# Designing a minibinder against a bacterial DUF7716 domain-containing protein

Target sequence: MNSANFKHKIYLIEDFIQLVKQKIERSEKYDPTFFYAIYTKEDSLFLGQKILISNTVSVSDDDSEIYPEDVIAHRFSYSCSDENIQDVIDLAIQQKPNATDGELVHALNHYLEKDNFLDLN

Starting binder sequence: VSRYRFRVPVTVRGVTVTIPLDDVPREEGPVSPAQKARAAGYTVTARAVFFDGRFRVTVEVKRPKRPPRQIVFTATPVEEIQ

Predicted structure:
Amino acid sequence: MNSANFKHKIYLIEDFIQLVKQKIERSEKYDPTFFYAIYTKEDSLFLGQKILISNTVSVSDDDSEIYPEDVIAHRFSYSCSDENIQDVIDLAIQQKPNATDGELVHALNHYLEKDNFLDLN
Amino acid sequence: VSRYRFRVPVTVRGVTVTIPLDDVPREEGPVSPAQKARAAGYTVTARAVFFDGRFRVTVEVKRPKRPPRQIVFTATPVEEIQ
Repeated sequence: MNSANFKHKIYLIEDFIQLVKQKIERSEKYDPTFFYAIYTKEDSLFLGQKILISNTVSVSDDDSEIYPEDVIAHRFSYSCSDENIQDVIDLAIQQKPNATDGELVHALNHYLEKDNFLDLN
Repeated sequence: VSRYRFRVPVTVRGVTVTIPLDDVPREEGPVSPAQKARAAGYTVTARAVFFDGRFRVTVEVKRPKRPPRQIVFTATPVEEIQ
């Protein structure tokens, strides 16, 4: 999968988590075309939720924000960065290789609310 | 193996902090460990990578529940460490 194939699409969150677990939505080398953010219509994450994967928000020096066109068109809101989900999922799988999708979504919610990682052991 | 040192000035809401990056290799691909600081109530991180023949520094200003501001620029190291 390349950067053009996974972005600008709506996923069920568990389906996107599978891509993150397989690391196919990221590059091993520095490649800004793989940078993305997660957008939602809800304040929290849950299984079966539809999420939009799109480009990052452009934030200027005066804190003004420019959202990707698909985010605006579909009326999604910013949820988290690619690094947030990648770090959480990578750590969770390292701790518990058999972590369920529900456990992974819970870990991500915990991180986003508490700004620290959930211990799954 | 040579390591490079950077001093990264970042201004957030009128407050300037300088973030040290002390272990940046001149090898294409690896990203340096992130270094964090606090400025004007925000968390600021900096990291560097050697890419396309030059050092690139990414600064990320994390705001609570808002998208982070990301600044990317080419930088020159202040020192080489053997």

All structures here are computed, and every change in binding reflects a model's assessment of the interface rather than a measurement.

## Trial 1: Phe51→Tyr and Arg66→Tyr

In the starting binder, our first parent, Phe51 rests against target Tyr30, and loop residue Arg66 forms a salt bridge with target Glu65. With tyrosine at both positions, binding is predicted to be far weaker than in the parent.

The variant has no reliable placement on the target, and both swaps are dropped. Tyrosine cannot replace arginine's charge, a plausible cause, although the two swaps are not separated here.

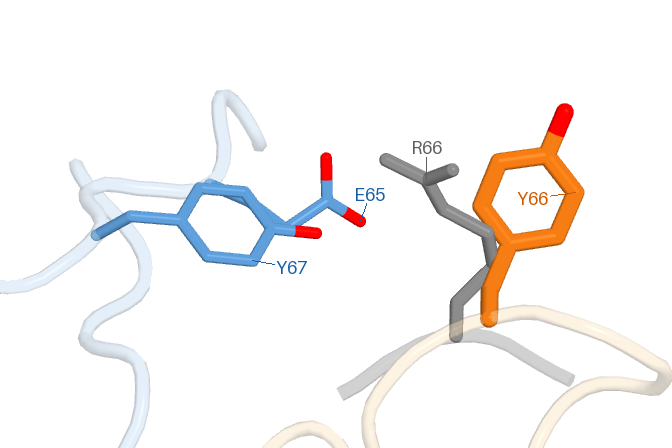
Arg66→Tyr near target Glu65 and Tyr67, with the old side chain gray, the new one orange and target residues blue. The close-ups each come from a single predicted structure, whose polar contacts are dashed; the text follows the consensus of the predictions, so the two can differ.

## Trial 2: Arg13→Lys and Pro68→Ala

Both positions lie in binder loops: Arg13 has no steady partner, while Pro68 leans on target Tyr78. Together, the swaps increase predicted affinity, and this variant becomes the parent.

Lys13 only grazes target Asp61 and Asp63, and Ala68 grazes target Val57 and Val59. Elsewhere, binder Tyr42 and Arg63 settle against target Asp63, with Tyr42 adding a hydrogen bond. Removing a rigid proline may let the loop adjust, but either swap could be responsible.

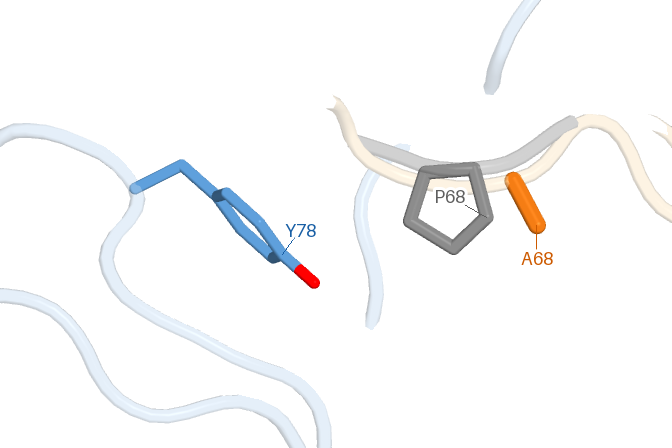
Pro68→Ala beside target Tyr78.

## Trial 3: Pro30→Val

Binder Pro30 sits in a loop without a lasting target contact. The model suggests that valine leaves affinity higher than before, so the swap is kept.

Val30 lies against target Lys29, and binder Glu28 gains a backbone hydrogen bond to the same residue. Lysine's long hydrocarbon stem can suit a nonpolar neighbour, and releasing proline's constraint probably helps the backbone line up.

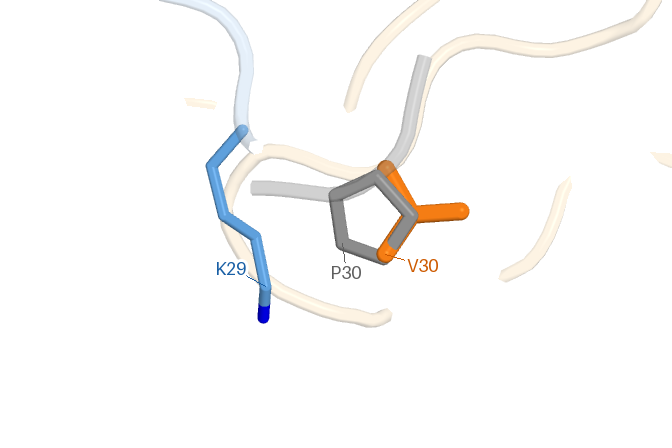
Pro30→Val beside target Lys29.

## Trial 4: Arg56→His, Ala68→Pro and Gln70→Arg

Binder Arg56 lies against target Tyr30 and hydrogen-bonds to it, Ala68 grazes target Val57 and Val59, and Gln70 has no steady partner. This variant is predicted to bind more weakly than the parent.

Arg70 reaches target Phe35 and forms a salt bridge with target Asp82, while Pro68 adds a light touch on target Tyr78. However, His56 trades target Tyr30 for Pro32, and binder Glu28 and Gly29 lose their backbone hydrogen bonds to target Lys29 and Tyr30. These losses seem to outweigh the gains, and the parent stays.

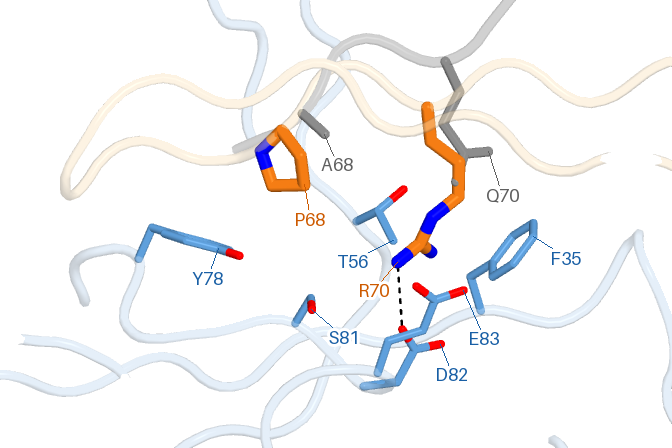
Gln70→Arg and Ala68→Pro among target residues including Phe35, Tyr78 and Asp82.

## Trial 5: Ala68→Ile

Binder Ala68 sits just within reach of target Val57 and Val59. In the isoleucine variant, the modelled association is weaker than in the parent.

Ile68 adds only glancing contacts with target Tyr78 and Ser81. Binder Arg69 gains a salt bridge to target Asp61, but binder Pro67 comes away from target Val59. The branched side chain may displace its neighbour, and alanine is retained.

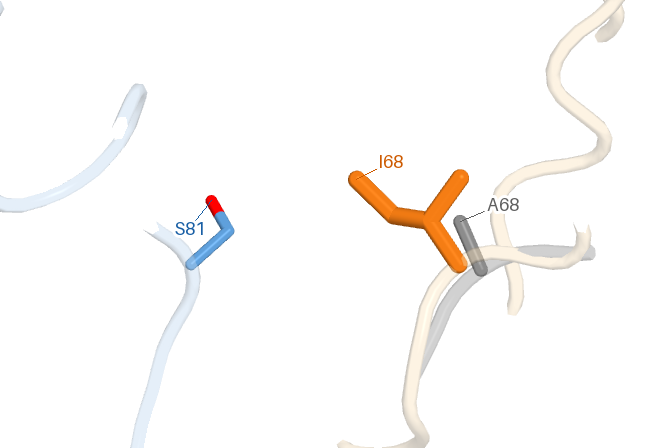
Ala68→Ile beside target Ser81.

## Trial 6: Tyr42→Arg, Lys62→Arg and Thr74→Glu

These positions lie on binder strands. Tyr42 now only brushes target Asp63, and the other two have no steady contact. The combined change increases computed affinity, and all three swaps enter the parent.

Arg42 forms a salt bridge with target Asp63, Arg62 just reaches target Glu83, and Glu74 finds no partner. A positive charge facing this acidic stretch is the likeliest explanation, though it is not tested alone.

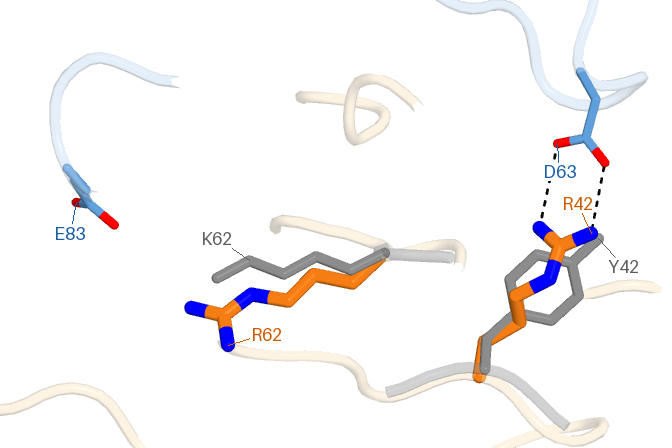
Tyr42→Arg and Lys62→Arg with target Asp63 and Glu83.

## Trial 7: Val49→Glu, Arg56→Leu and Ala68→Val

Binder strand residues Val49 and Arg56 both hold target Tyr30, while Ala68 skims target Val57 and Val59. The model suggests that these swaps leave affinity far lower than before.

No dependable docking emerges, so the reasons are conjecture. Glutamate puts a charge beside an aromatic ring, leucine cannot supply arginine's hydrogen bond, and valine adds bulk where isoleucine fares poorly. None is kept.

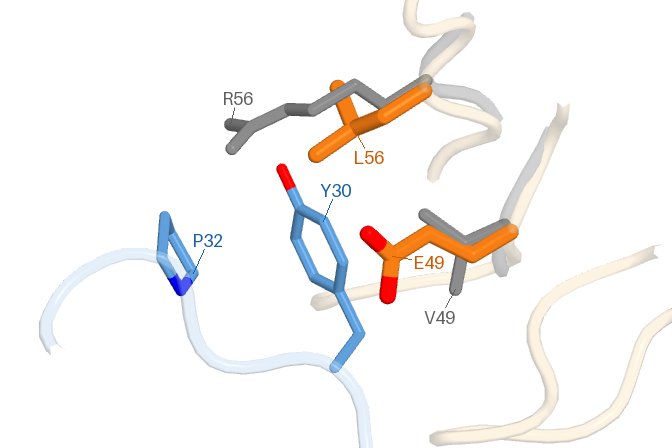
Arg56→Leu and Val49→Glu overlaid on the parent's pose, with target Tyr30 and Pro32.

## Trial 8: Val30→Tyr and Pro67→Trp

Binder Val30 touches target Lys29, and binder Pro67 nestles among target Val57, Val59, Glu65 and Tyr78. The doubly aromatic variant is expected to bind far more weakly than the parent.

The model cannot place it with confidence, and it is set aside. Tryptophan may be too large for proline's niche, though the new tyrosine could also contribute.

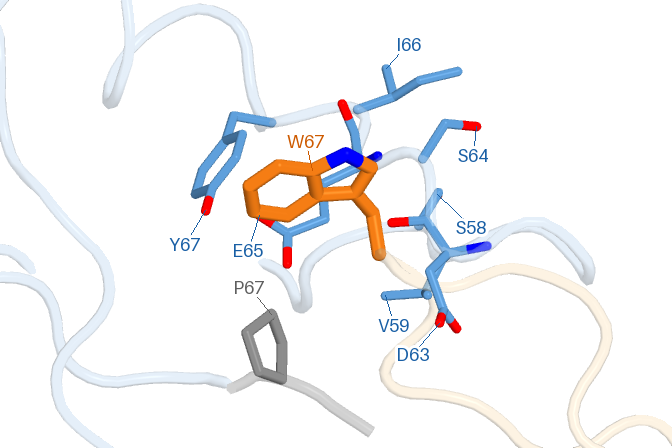
Pro67→Trp overlaid on the parent's pose, near target residues including Val59, Glu65 and Tyr67.

## Trial 9: Lys65→Gly and Arg69→Lys

Binder Lys65 brushes target Leu112 from a loop, and strand residue Arg69 stretches along target Val59, Ser60 and Asp61. With both swaps, predicted binding is weaker than in the parent, which stays.

Gly65 makes no steady contact. Lys69 still touches target Val59 and Asp61, hydrogen-bonds to the backbone of target Ser60 and Asp61, and pairs with target Asp63. Yet binder Arg63 shifts its packing from target Asp63 to Val59, which binder Pro67 leaves. This rearrangement, or glycine's flexibility, may cost more than the new polar bonds return.

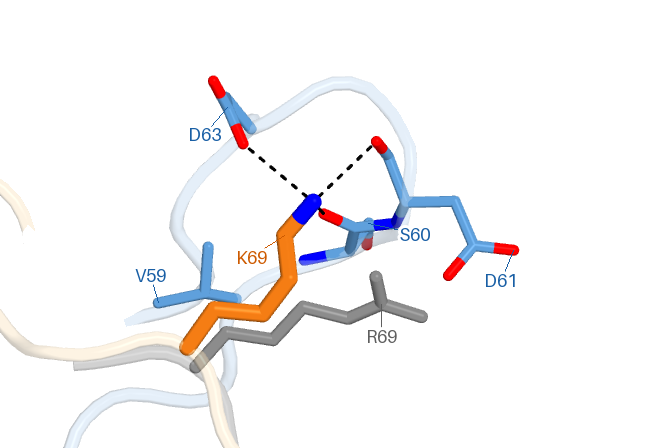
Arg69→Lys with target Val59, Ser60, Asp61 and Asp63.

## Trial 10: Arg42→Lys, Phe51→Trp and Arg56→His

Binder Arg42 pairs with target Asp63, while Phe51 and Arg56 meet target Tyr30. These changes sharply decrease predicted affinity and are discarded.

Lys42 preserves the salt bridge, Trp51 still meets the tyrosine, and binder Arg69 gains a bridge to target Asp61. His56, however, loses hold of the target. That probably contributes, but the contacts do not clearly explain so large a drop.

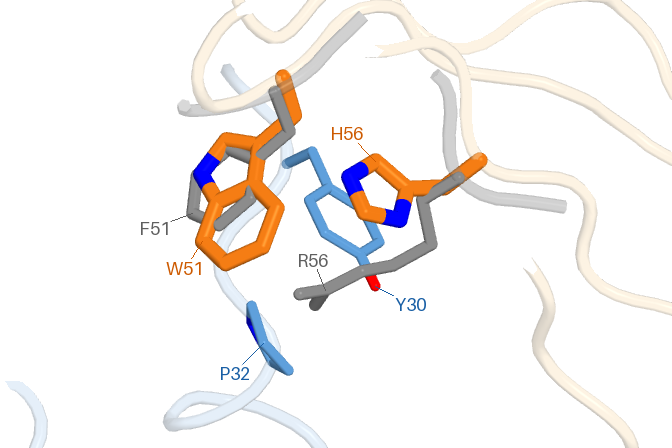
Phe51→Trp and Arg56→His with target Tyr30 and Pro32.

## Trial 11: Gly29→Val

Binder loop residue Gly29 shares a backbone-to-backbone hydrogen bond with target Tyr30. According to the model, valine leaves affinity far lower than before.

The backbone bond survives and Val29 adds contact with target Lys29, but binder Arg56 loses its hydrogen bond to target Tyr30. Glycine probably allows a close approach or backbone shape that valine distorts, and it stays.

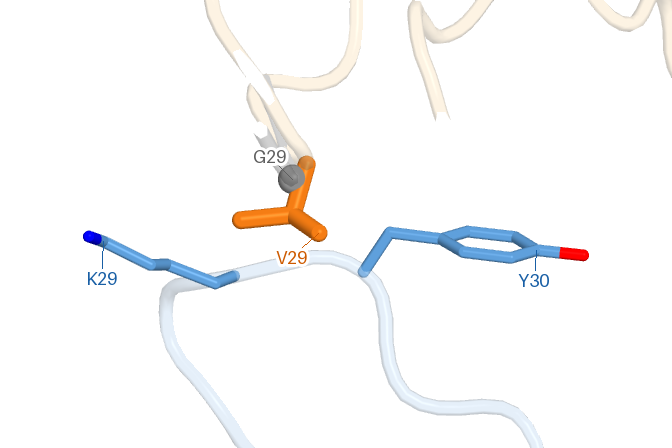
Gly29→Val beside target Lys29 and Tyr30.

## Trial 12: Glu28→Asn

In the same binder loop, Glu28 makes a backbone hydrogen bond with target Lys29. The asparagine variant is predicted to show weaker binding than the parent.

Asn28 keeps that bond, so the contacts leave the result unexplained. Longer-range attraction between glutamate and lysine is one possibility. Glu28 remains.

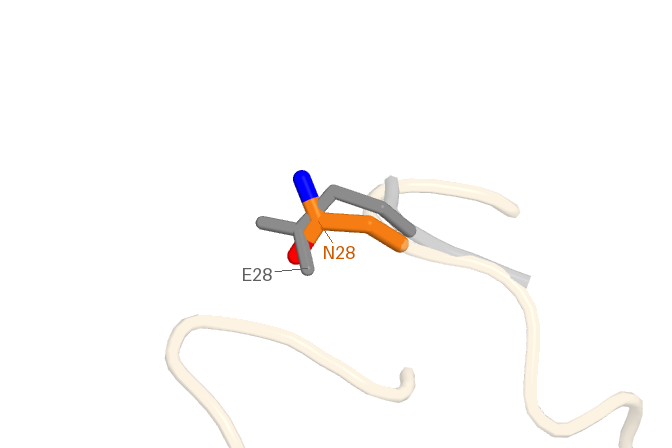
Glu28→Asn, with no target residue near enough to be drawn.

## Trial 13: Arg69→Tyr

Binder Arg69 runs along target Val59, Ser60 and Asp61. In the tyrosine variant, the computed hold on the target is far weaker than in the parent.

Of those partners, Tyr69 keeps only Val59. Binder Arg56 also leaves target Tyr30, and gains such as a salt bridge from binder Arg62 to target Asp115 apparently cannot compensate. A rigid, neutral ring seems a poor match for this acidic stretch, and arginine stays.

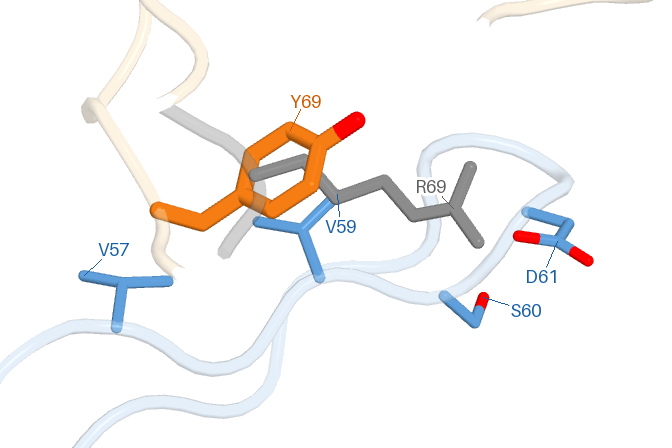
Arg69→Tyr with target Val57, Val59, Ser60 and Asp61.

## Trial 14: Gly29→Ser, Arg56→Phe and Arg63→Tyr

Binder Gly29 and Arg56 hydrogen-bond to target Tyr30, and loop residue Arg63 forms salt bridges with target Asp63 and Glu65. Changing all three greatly decreases modelled affinity.

No trustworthy arrangement of the complex results, and the parent is unchanged. The swaps remove two positive charges and probably disturb both contact patches at once, so no single one can be blamed.

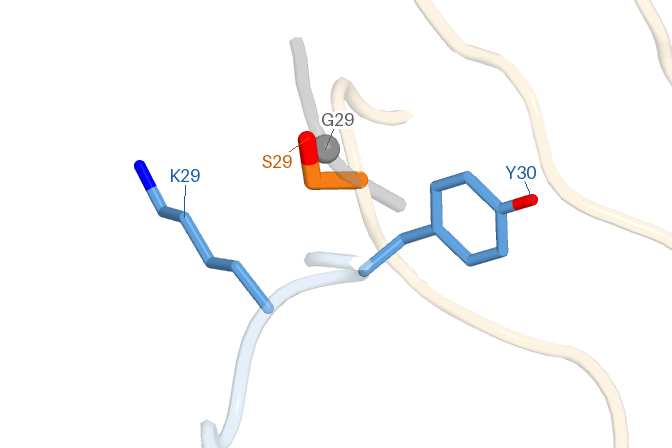
Gly29→Ser beside target Lys29 and Tyr30.

## Trial 15: Val49→Leu, Phe51→Tyr and Arg56→His

All three binder residues gather around target Tyr30. The model puts the variant's affinity lower than before, and it is not kept.

Leu49 and Tyr51 maintain contact with that tyrosine, whereas His56 has no steady partner, making it the leading suspect. Tyr51 evidently can fit, which suggests that losing Arg66 matters more in trial 1, although the parents differ.

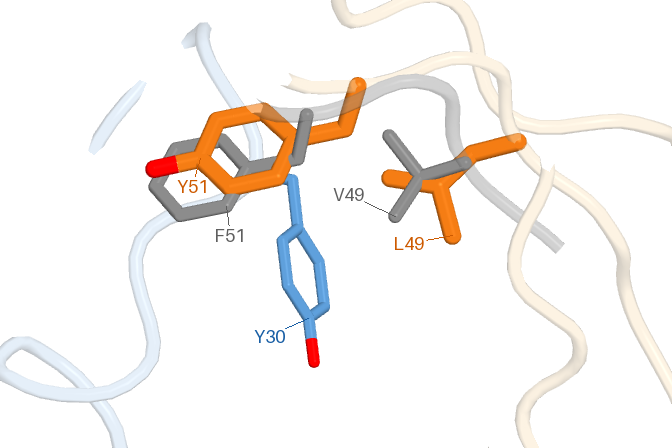
Phe51→Tyr and Val49→Leu around target Tyr30.

## Trial 16: Val49→Arg and Phe51→Tyr

Binder Val49 and Phe51 offer target Tyr30 a nonpolar surface. This variant is expected to show far weaker binding than the parent and is dropped.

Tyr51 touches target Lys29 and Tyr30, but Arg49 finds no partner and the binder shifts. Despite new salt bridges elsewhere, binder Gly29 and Arg56 lose their hydrogen bonds to target Tyr30, and binder Val31 pulls away from it. Given the milder loss with Tyr51 in trial 15, the long, charged Arg49 is the likelier cause.

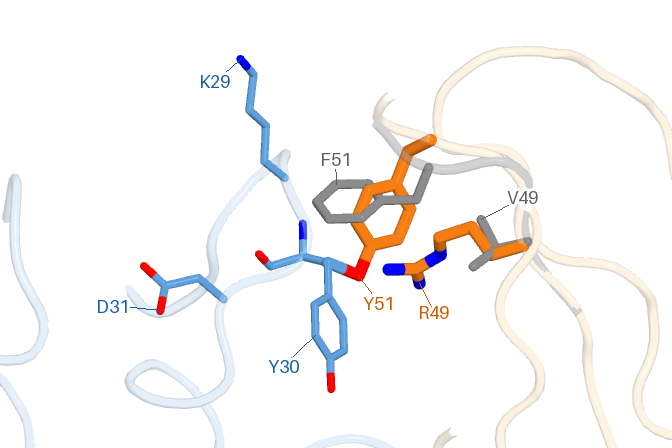
Phe51→Tyr and Val49→Arg with target Lys29, Tyr30 and Asp31, the parent overlaid on the variant's pose.

## Trial 17: Pro67→Met

Binder Pro67 fits against target Val57, Val59, Glu65 and Tyr78. With methionine there, predicted binding is far weaker than in the parent.

The model settles on no convincing complex, and proline stays. Since methionine is also nonpolar, proline's compact shape and backbone constraint probably matter, consistent with the tryptophan variant in trial 8.

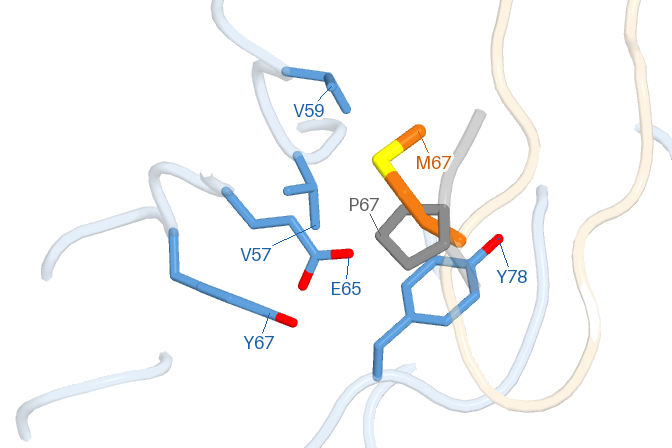
Pro67→Met among target Val57, Val59, Glu65, Tyr67 and Tyr78.

## Trial 18: Arg56→His

Binder Arg56 gives target Tyr30 both a packing surface and a hydrogen bond. On its own, the histidine swap decreases predicted affinity and is not adopted.

His56 makes no steady contact, probably because it is too short to reach. This could account for the losses in trials 4 and 15, while the larger loss in trial 10 suggests an added cost from Lys42, Trp51 or both.

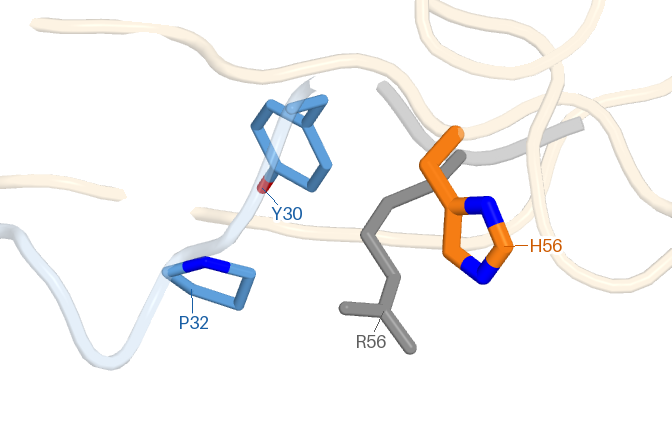
Arg56→His near target Tyr30 and Pro32.

## The resulting design

The best design comes from trial 6 and carries Arg13→Lys, Pro30→Val, Tyr42→Arg, Lys62→Arg, Pro68→Ala and Thr74→Glu. It is predicted to bind far better than the starting binder, with a confidently modelled interface.

Final sequence: VSRYRFRVPVTVKGVTVTIPLDDVPREEGVVSPAQKARAAGRTVTARAVFFDGRFRVTVEVRRPKRPARQIVFEATPVEEIQ

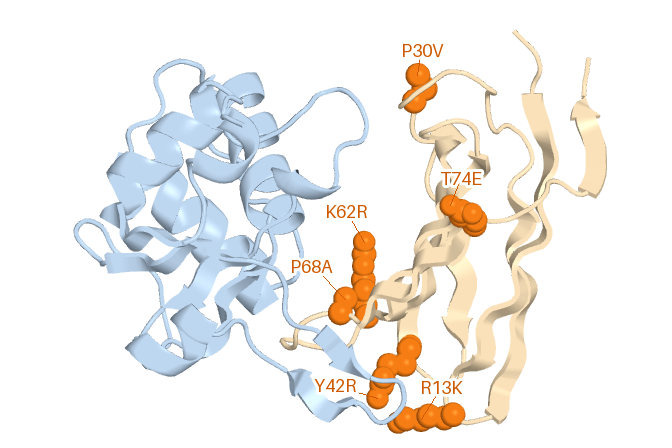
The whole complex, with the target pale blue, the binder pale orange and side chains that differ from the start as orange spheres.

## What this target wants from a binder

Around target Lys29 and Tyr30, the predictions favor a close-fitting binder loop, with Glu28 and Gly29 making backbone hydrogen bonds and Val30 and Val31 supplying nonpolar contact. Target Tyr30 is further held by a nonpolar side chain at binder position 49, an aromatic ring at 51 and the long reach of Arg56.

Along target Val57 to Glu65, they favor compact binder Pro67 against the valines and target Tyr78, with a small neighbour at 68. Binder arginines suit the surrounding acids: Arg42 pairs with target Asp63, Arg63 with target Asp63 and Glu65, and Arg66 with target Glu65 while hydrogen-bonding to target Tyr67. Binder Arg69 covers target Val59 to Asp61. Binder Arg47 also pairs with target Glu83, though its contribution is untested.

The predictions argue against added bulk at binder positions 29, 67 and 68, against replacing Glu28 or the arginines at 56 and 69, and, less directly, against charge at 49 or loss of charge at 63 and 66. They favor new contacts that leave both patches intact.